Interviewer: What surface of the target does this binder cover?

Designer: A helical face and the neighbouring strands and loops of a BolA family transcriptional regulator from Candidatus Gracilibacteria. The patch mixes basic and hydrophobic side chains, and a 93-residue minibinder meets it with helices 1 and 4. All structures and outcomes here are computed predictions, untested by experiment.

Interviewer: The target sequence is MNNLYIEVEKRLRNVFGENVNIDFHDEKGDGKHFYLYIVSDIFEGKSRVERSKVVYSLLDDLLKTDYIHALRLKLKTNSEIIN

The starting binder, our first template, is NMEEEEEKIKELKEKAQSYLDRLEMFLIYGDFEGLKRIGKELYEVLKEINPELAERFKRKYNELMKKKNSFKSYDDFIEELFKLLDEVRKALQ

Here is the predicted structure of the unmutated complex.
């Protein structure tokens, strides 16, 4: 799925902004287990569940059709990043 | 030998992390058959890593699943489950 990265990045940047800090990659090299790291102040005031819901709603069809089998999320604000 | 045991534990921890991620997904989607299946698989992996952790997880997970309908909302139930899963993640570090 060479276009998966382009599609996921496009959807995320539409919501989080073009300059958002995003890392999306195949964590195990098996085309099934992905890691997604986002740093955005859109997450301010949101619980981990609320943040996860935002991301899952953007990737819903990819998760339900199993193009993304498992997705490990790290969803932070700029103030939560360790210096 | 010790090196083989260390590699086995590392692989089990990675497997547990994958099950934790999938449990969170199934919670968000409300897939209770998936939750039951993956919760059982996580317990078995945790038992190989740290039996005391596995038993704490099993007890708390079963308690939360039993009283799912006692929460004010489904989101409150998810929040409590996420707290438990985070405790397990920290214990695996």
């Amino acid at each position: 799925m060479n276009n998966l990265y382009i599609e996921v990045e496009k959807r995320l940047r539409n919501v989080f902004g073009e300059n958002v800090n995003i890392d999306f990659h195949d964590e195990k090299g098996d085309g099934k287990h992905f890691y997604l790291y986002i740093v955005s102040d859109i997450f301010e005031g949101k619980s981990r569940v609320e943040r996860s819901k935002v991301v899952y709603s953007l990737l819903d069809d990819l998760l339900k059709t199993d193009y993304i089998h498992a997705l490990r999320l790290k969803l932070k604000t700029n103030s939560e990043i360790i210096n | 030998n010790m090196e083989e045991e260390e590699e086995k534990i590392k692989e089990l921890k990675e497997k547990a992390q994958s099950y934790l991620d999938r449990l969170e997904m199934f919670l968000i989607y409300g897939d209770f058959e998936g939750l039951k299946r993956i919760g059982k698989e996580l317990y078995e992996v945790l038992k190989e890593i740290n039996p005391e952790l596995a038993e704490r997880f099993k007890r708390k997970y079963n308690e939360l699943m039993k009283k799912k309908n006692s929460f004010k909302s489904y989101d409150d139930f998810i929040e409590e489950l996420f707290k438990l899963l985070d405790e397990v993640r920290k214990a695996l570090q």

What does G39S do?

Designer: Binder G39, in helix 2, has no lasting contact with the target. The mutant is a better predicted binder and becomes the template. Serine makes no steady contact either, so the interface doesn't explain the gain; replacing glycine may stabilize the helix.

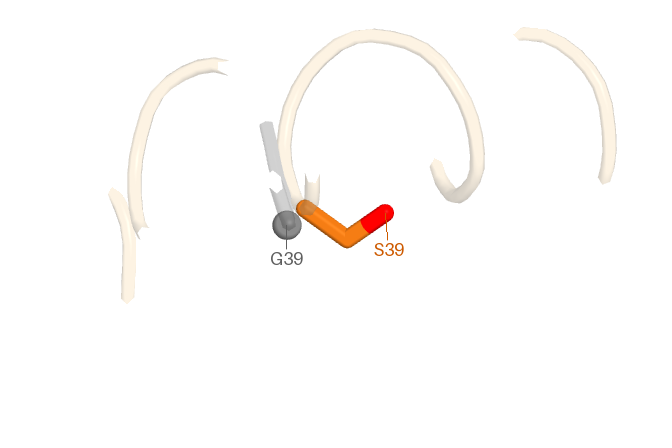
G39S, with the old side chain gray and the new orange; target residues, otherwise blue, are too distant to appear. In every panel, a dashed line is a polar contact in that particular model; the discussion ignores those that don't recur across predictions.

Interviewer: What about E14Q/E24L, in helix 1?

Designer: E14 grazes target K28, and E24 forms a salt bridge with target R48. The modelled interaction gets weaker, so the template stays. Q14 gains a backbone hydrogen bond with K28, but L24 only brushes target Y56. Losing the charge pair is the likely cost.

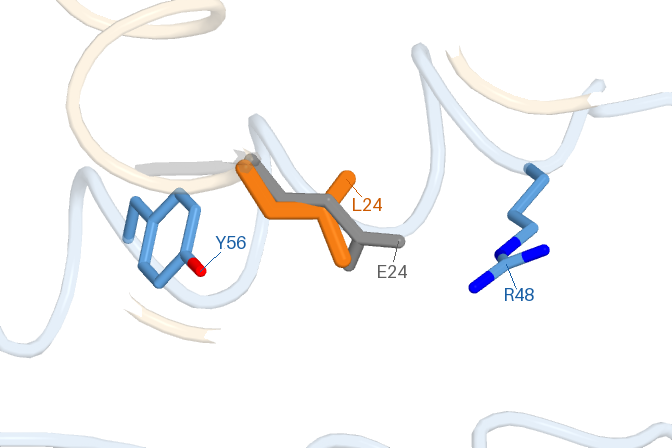
E24L beside target R48 and Y56.

Interviewer: And E79D/F82Y, in helix 4?

Designer: E79 hydrogen-bonds to target S47 and touches V49, while F82 rests against target R48 and V49. This is a far poorer predicted binder. It cannot be placed reliably on the target, so no contacts explain why.

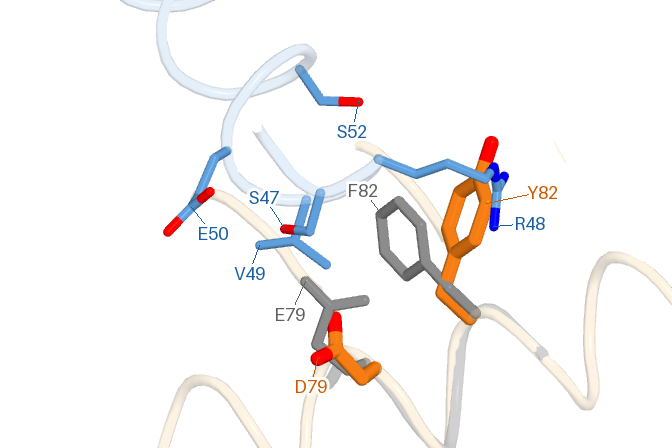
E79D/F82Y laid onto the earlier pose, near target S47, R48 and V49.

Interviewer: How does I78V fare?

Designer: I78, in helix 4, leans on target V49. Predicted binding is essentially unchanged, and the mutation isn't kept. Valine still reaches V49, so the extra carbon seems dispensable.

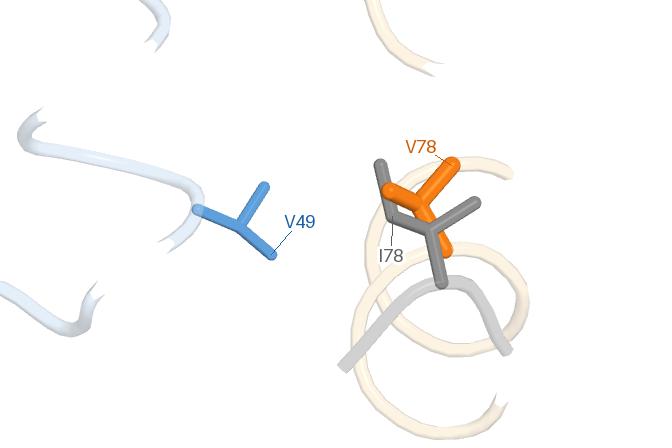
I78V next to target V49.

Interviewer: What happens with M25Y?

Designer: M25, in helix 1, lies against target Y56. The mutant roughly matches the template in silico and is set aside. Tyrosine keeps Y56, adds target L63 and hydrogen-bonds to D60. However, binder Y29 trades target L63 and K64 for D60 and the Y56 backbone, which may offset the gain.

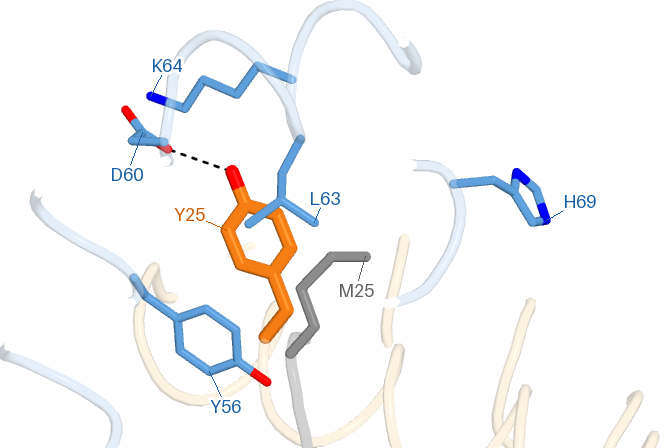
M25Y among target Y56, D60 and L63.

Interviewer: And the combination E14S/M25Y/I78V?

Designer: The old residues touch target K28 lightly, Y56 and V49, respectively. This mutant outperforms the template in silico and replaces it. Y25, Y29 and V78 behave as in the single mutants, while binder S14 and S18 now hydrogen-bond to K28. Those bonds plausibly help, though E14S alone is untested.

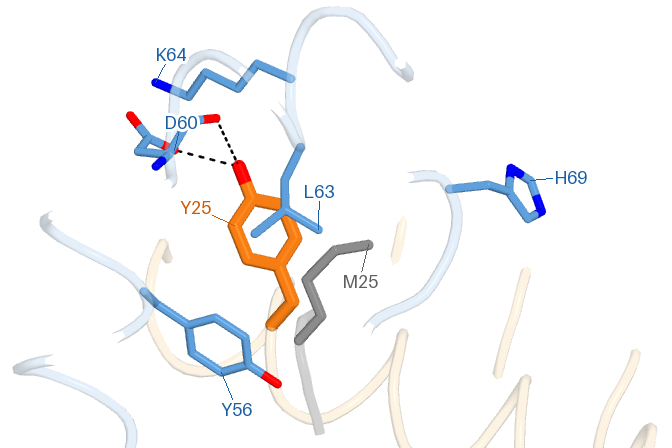
M25Y in the triple mutant, with target Y56, D60 and L63.

Interviewer: What does Y25Q/Y29M do?

Designer: Both tyrosines contact target Y56 and D60, and Y25 also reaches L63. The pair is predicted to weaken binding and is dropped. Q25 meets target Y56, A70 and the L71 backbone, while M29 lies against target L63 and K64. Losing the rings and the D60 hydrogen bond may outweigh these contacts.

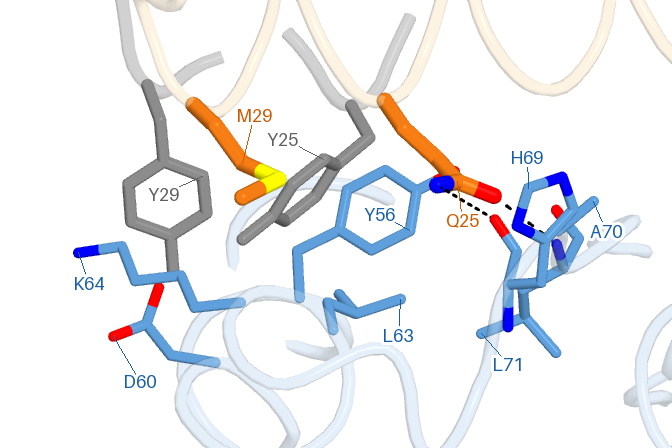
Y25Q/Y29M with target Y56, D60, L63, K64 and L71.

Interviewer: How about E24R/D86E?

Designer: Both original acids pair with target R48. The mutant underperforms in silico. E86 preserves its salt bridge, but R24 brings a positive charge close to R48, so repulsion is the probable cause.

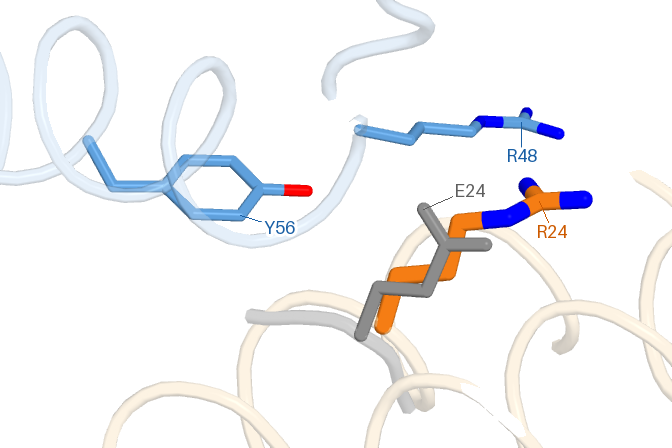
E24R near target R48 and Y56.

Interviewer: And S14T/E79V/F82E?

Designer: S14 hydrogen-bonds to target K28, while E79 and F82 together cover target S47, R48 and V49. The modelled interaction gets much weaker. No trustworthy arrangement emerges, leaving the cause unresolved.

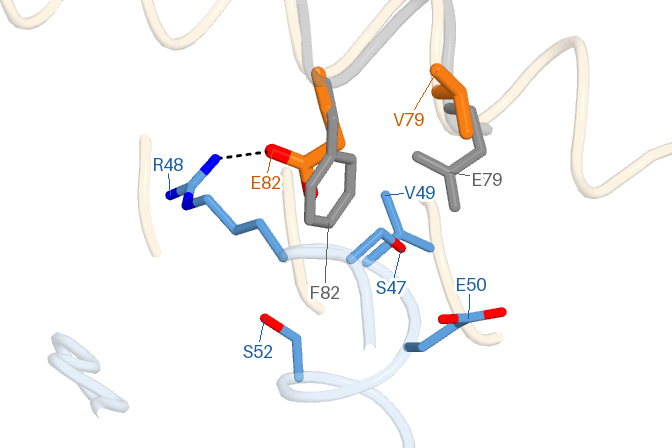
E79V/F82E by target S47, R48 and V49.

Interviewer: What comes of I28D/D86S?

Designer: I28, in helix 1, nestles against target K53 and Y56, and D86 pairs with target R48. Predicted binding weakens sharply, and the binder's placement is uncertain. Putting a charge into a hydrophobic contact could be responsible, as could removing the salt bridge.

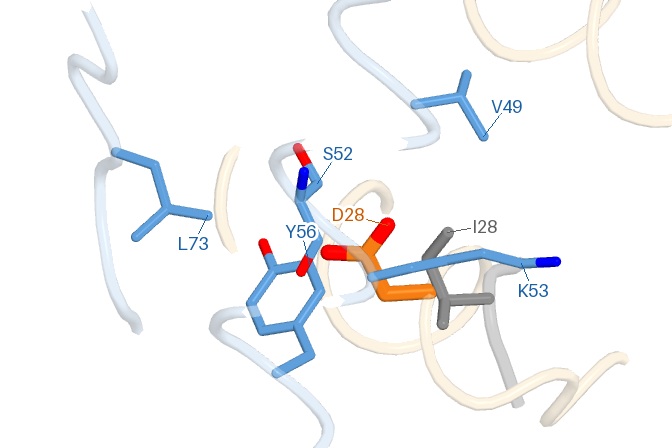
I28D laid onto the earlier pose, with target V49, K53 and Y56.

Interviewer: What about S18T/E24D?

Designer: S18 hydrogen-bonds to target K28, and E24 pairs with target R48. The modelled interaction gets stronger, making this the template. Both links survive, T18 adds contact with target H33, and binder I28 now also reaches target V49 and S52. The added methyl or the shorter acid may allow a closer fit.

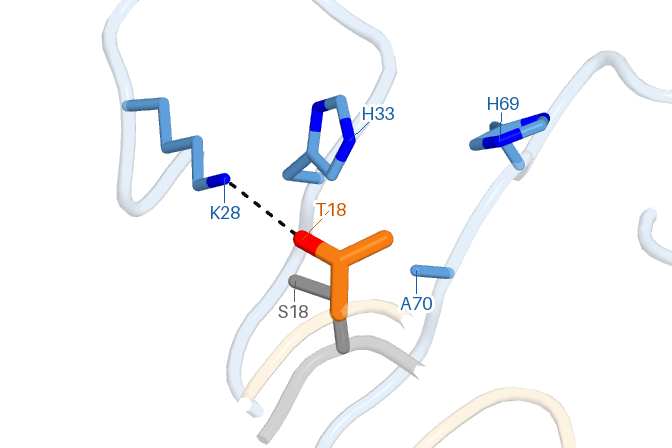
S18T beside target K28 and H33.

Interviewer: And D76S?

Designer: D76, in helix 4, has no persistent target partner. The mutant performs about the same in silico and isn't adopted. Serine finds no partner either, and binder E79 loses its hydrogen bond to the target's V49 backbone without evident cost.

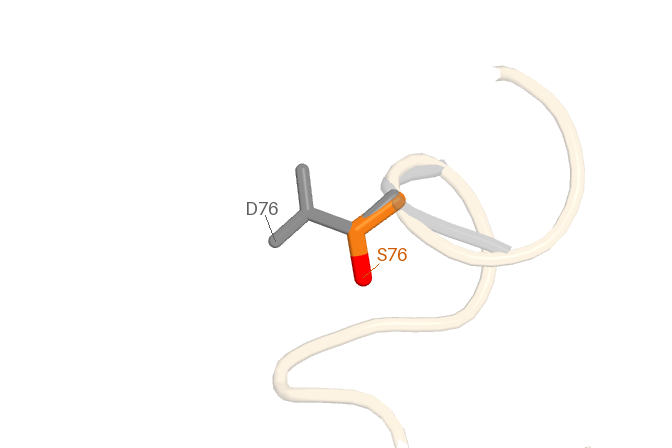
D76S, with no target residue near enough to draw.

Interviewer: How does I28L/E79Q/F82L do?

Designer: I28 touches target V49, S52, K53 and Y56. E79 hydrogen-bonds to target S47 and the V49 backbone, and F82 covers R48 and V49. The mutant is a much poorer predicted binder. L28 retains only K53 and Y56, Q79 loses those hydrogen bonds, and L82 keeps its neighbours with a smaller side chain. Exact shape seems to matter, though no mutation is isolated.

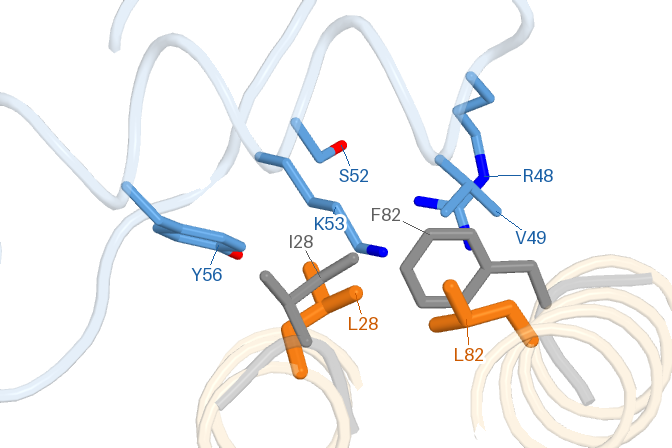
I28L/F82L with target R48, V49, S52, K53 and Y56.

Interviewer: What of Q17R/D21N?

Designer: Both helix 1 residues touch target R72; D21 forms a salt bridge with it and also contacts target L71. The change is predicted to weaken binding. N21 stays in contact but loses the bridge, and R17 has no steady partner. A more positive surface probably suits R72 poorly.

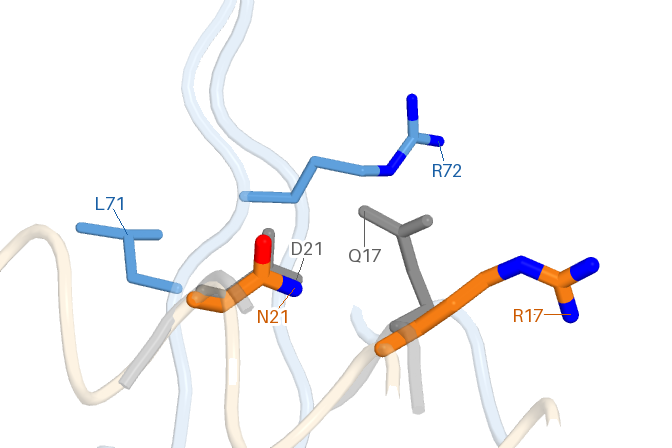
Q17R/D21N near target L71 and R72.

Interviewer: And E33K/D76S/E79D?

Designer: Of these, only E79 steadily engages the target, at S47 and V49. Predicted binding holds about level, so the template stands. K33 and S76 make no lasting contact, and D79 merely skims V49. The E79 hydrogen bonds thus look dispensable, which casts suspicion on F82Y in the earlier E79D/F82Y mutant.

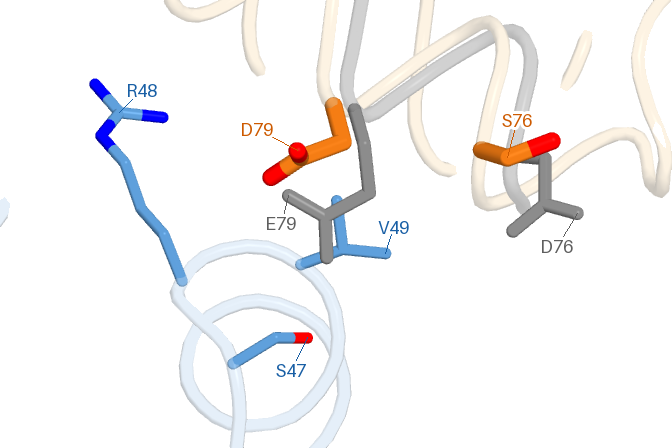
D76S/E79D with target S47, R48 and V49.

Interviewer: What happens with D24I/F82E?

Designer: D24 pairs with target R48, and F82 lies over R48 and V49. The mutant underperforms heavily in silico. I24 just brushes target Y56, E82 bridges to R48 but leaves V49, and binder S14 and T18 lose their bonds to target K28. The new salt bridge apparently cannot make up for these losses.

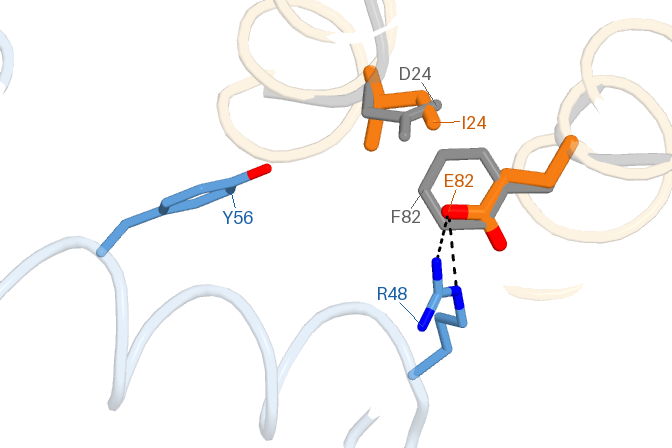
D24I/F82E near target R48 and Y56, with the old binder laid onto the new pose.

Interviewer: How about L20V?

Designer: L20 sits in helix 1 without a regular target contact. The modelled interaction hardly changes, and leucine stays. Valine doesn't engage the target either, which may explain the tolerance.

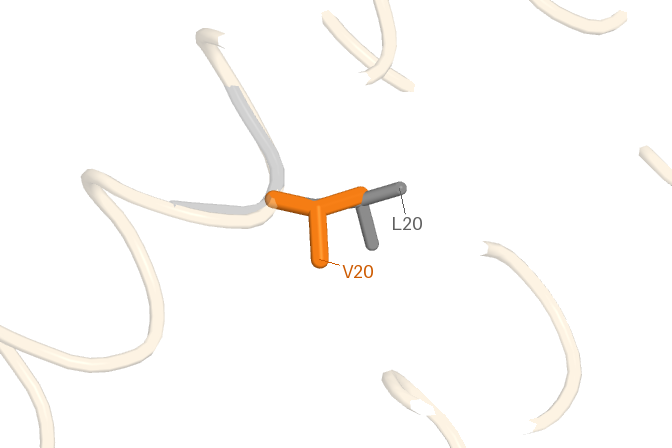
L20V, with no target residue close enough to show.

Interviewer: And D21G/F82N?

Designer: D21 contacts target L71 and R72, and F82 contacts target R48 and V49. This is predicted to weaken binding greatly. The binder shifts, G21 only grazes target A70, N82 loses V49, and the hydrogen bonds to target K28 disappear. Each helix has probably lost an anchor.

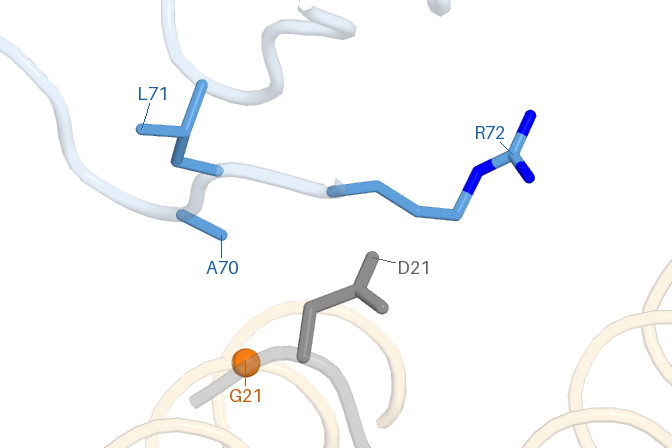
D21G beside target A70, L71 and R72.

Interviewer: Which design comes out best overall?

Designer: The template carrying E14S/S18T/E24D/M25Y/G39S/I78V, a far better predicted binder than the start, with a confidently modelled interface. Its sequence is NMEEEEEKIKELKSKAQTYLDRLDYFLIYGDFEGLKRISKELYEVLKEINPELAERFKRKYNELMKKKNSFKSYDDFVEELFKLLDEVRKALQ

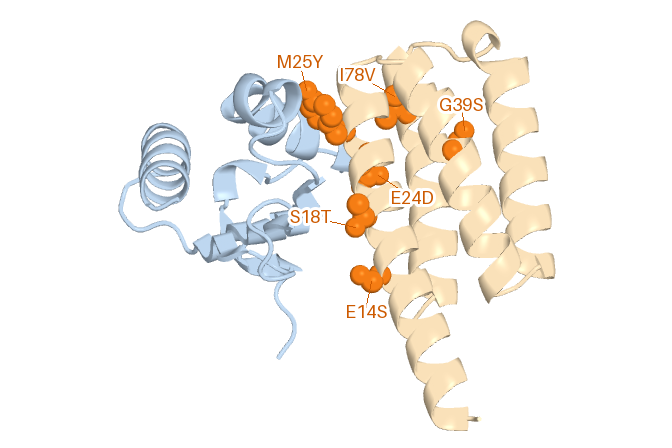
The final complex, target pale blue and binder pale orange, with side chains changed from the start as orange spheres.

Interviewer: So what does this target want from a binder?

Designer: The predictions favor a hydrophobic centre: phenylalanine at binder position 82 over target R48 and V49, isoleucine at 28 between target V49 and Y56, and valine or isoleucine at 78. Tyrosines at 25 and 29 suit the target's Y56 to K64 stretch, though methionine also serves at 25.

Around that centre, they favor acids facing the target's arginines, with binder D21 at R72 and binder D24 and D86 at R48. Small hydroxyl side chains at 14 and 18 supply hydrogen bonds to target K28. Binder positions 20, 33 and 76 tolerate the changes tried, as does 79 when shortened to aspartate.

The predictions argue against a hydrophobic or positive residue at 24, removing the charge at 21, and replacing I28 or F82. Every mutant lacking either of those last two is a far poorer predicted binder, although all these warnings rest on mutations made in combination.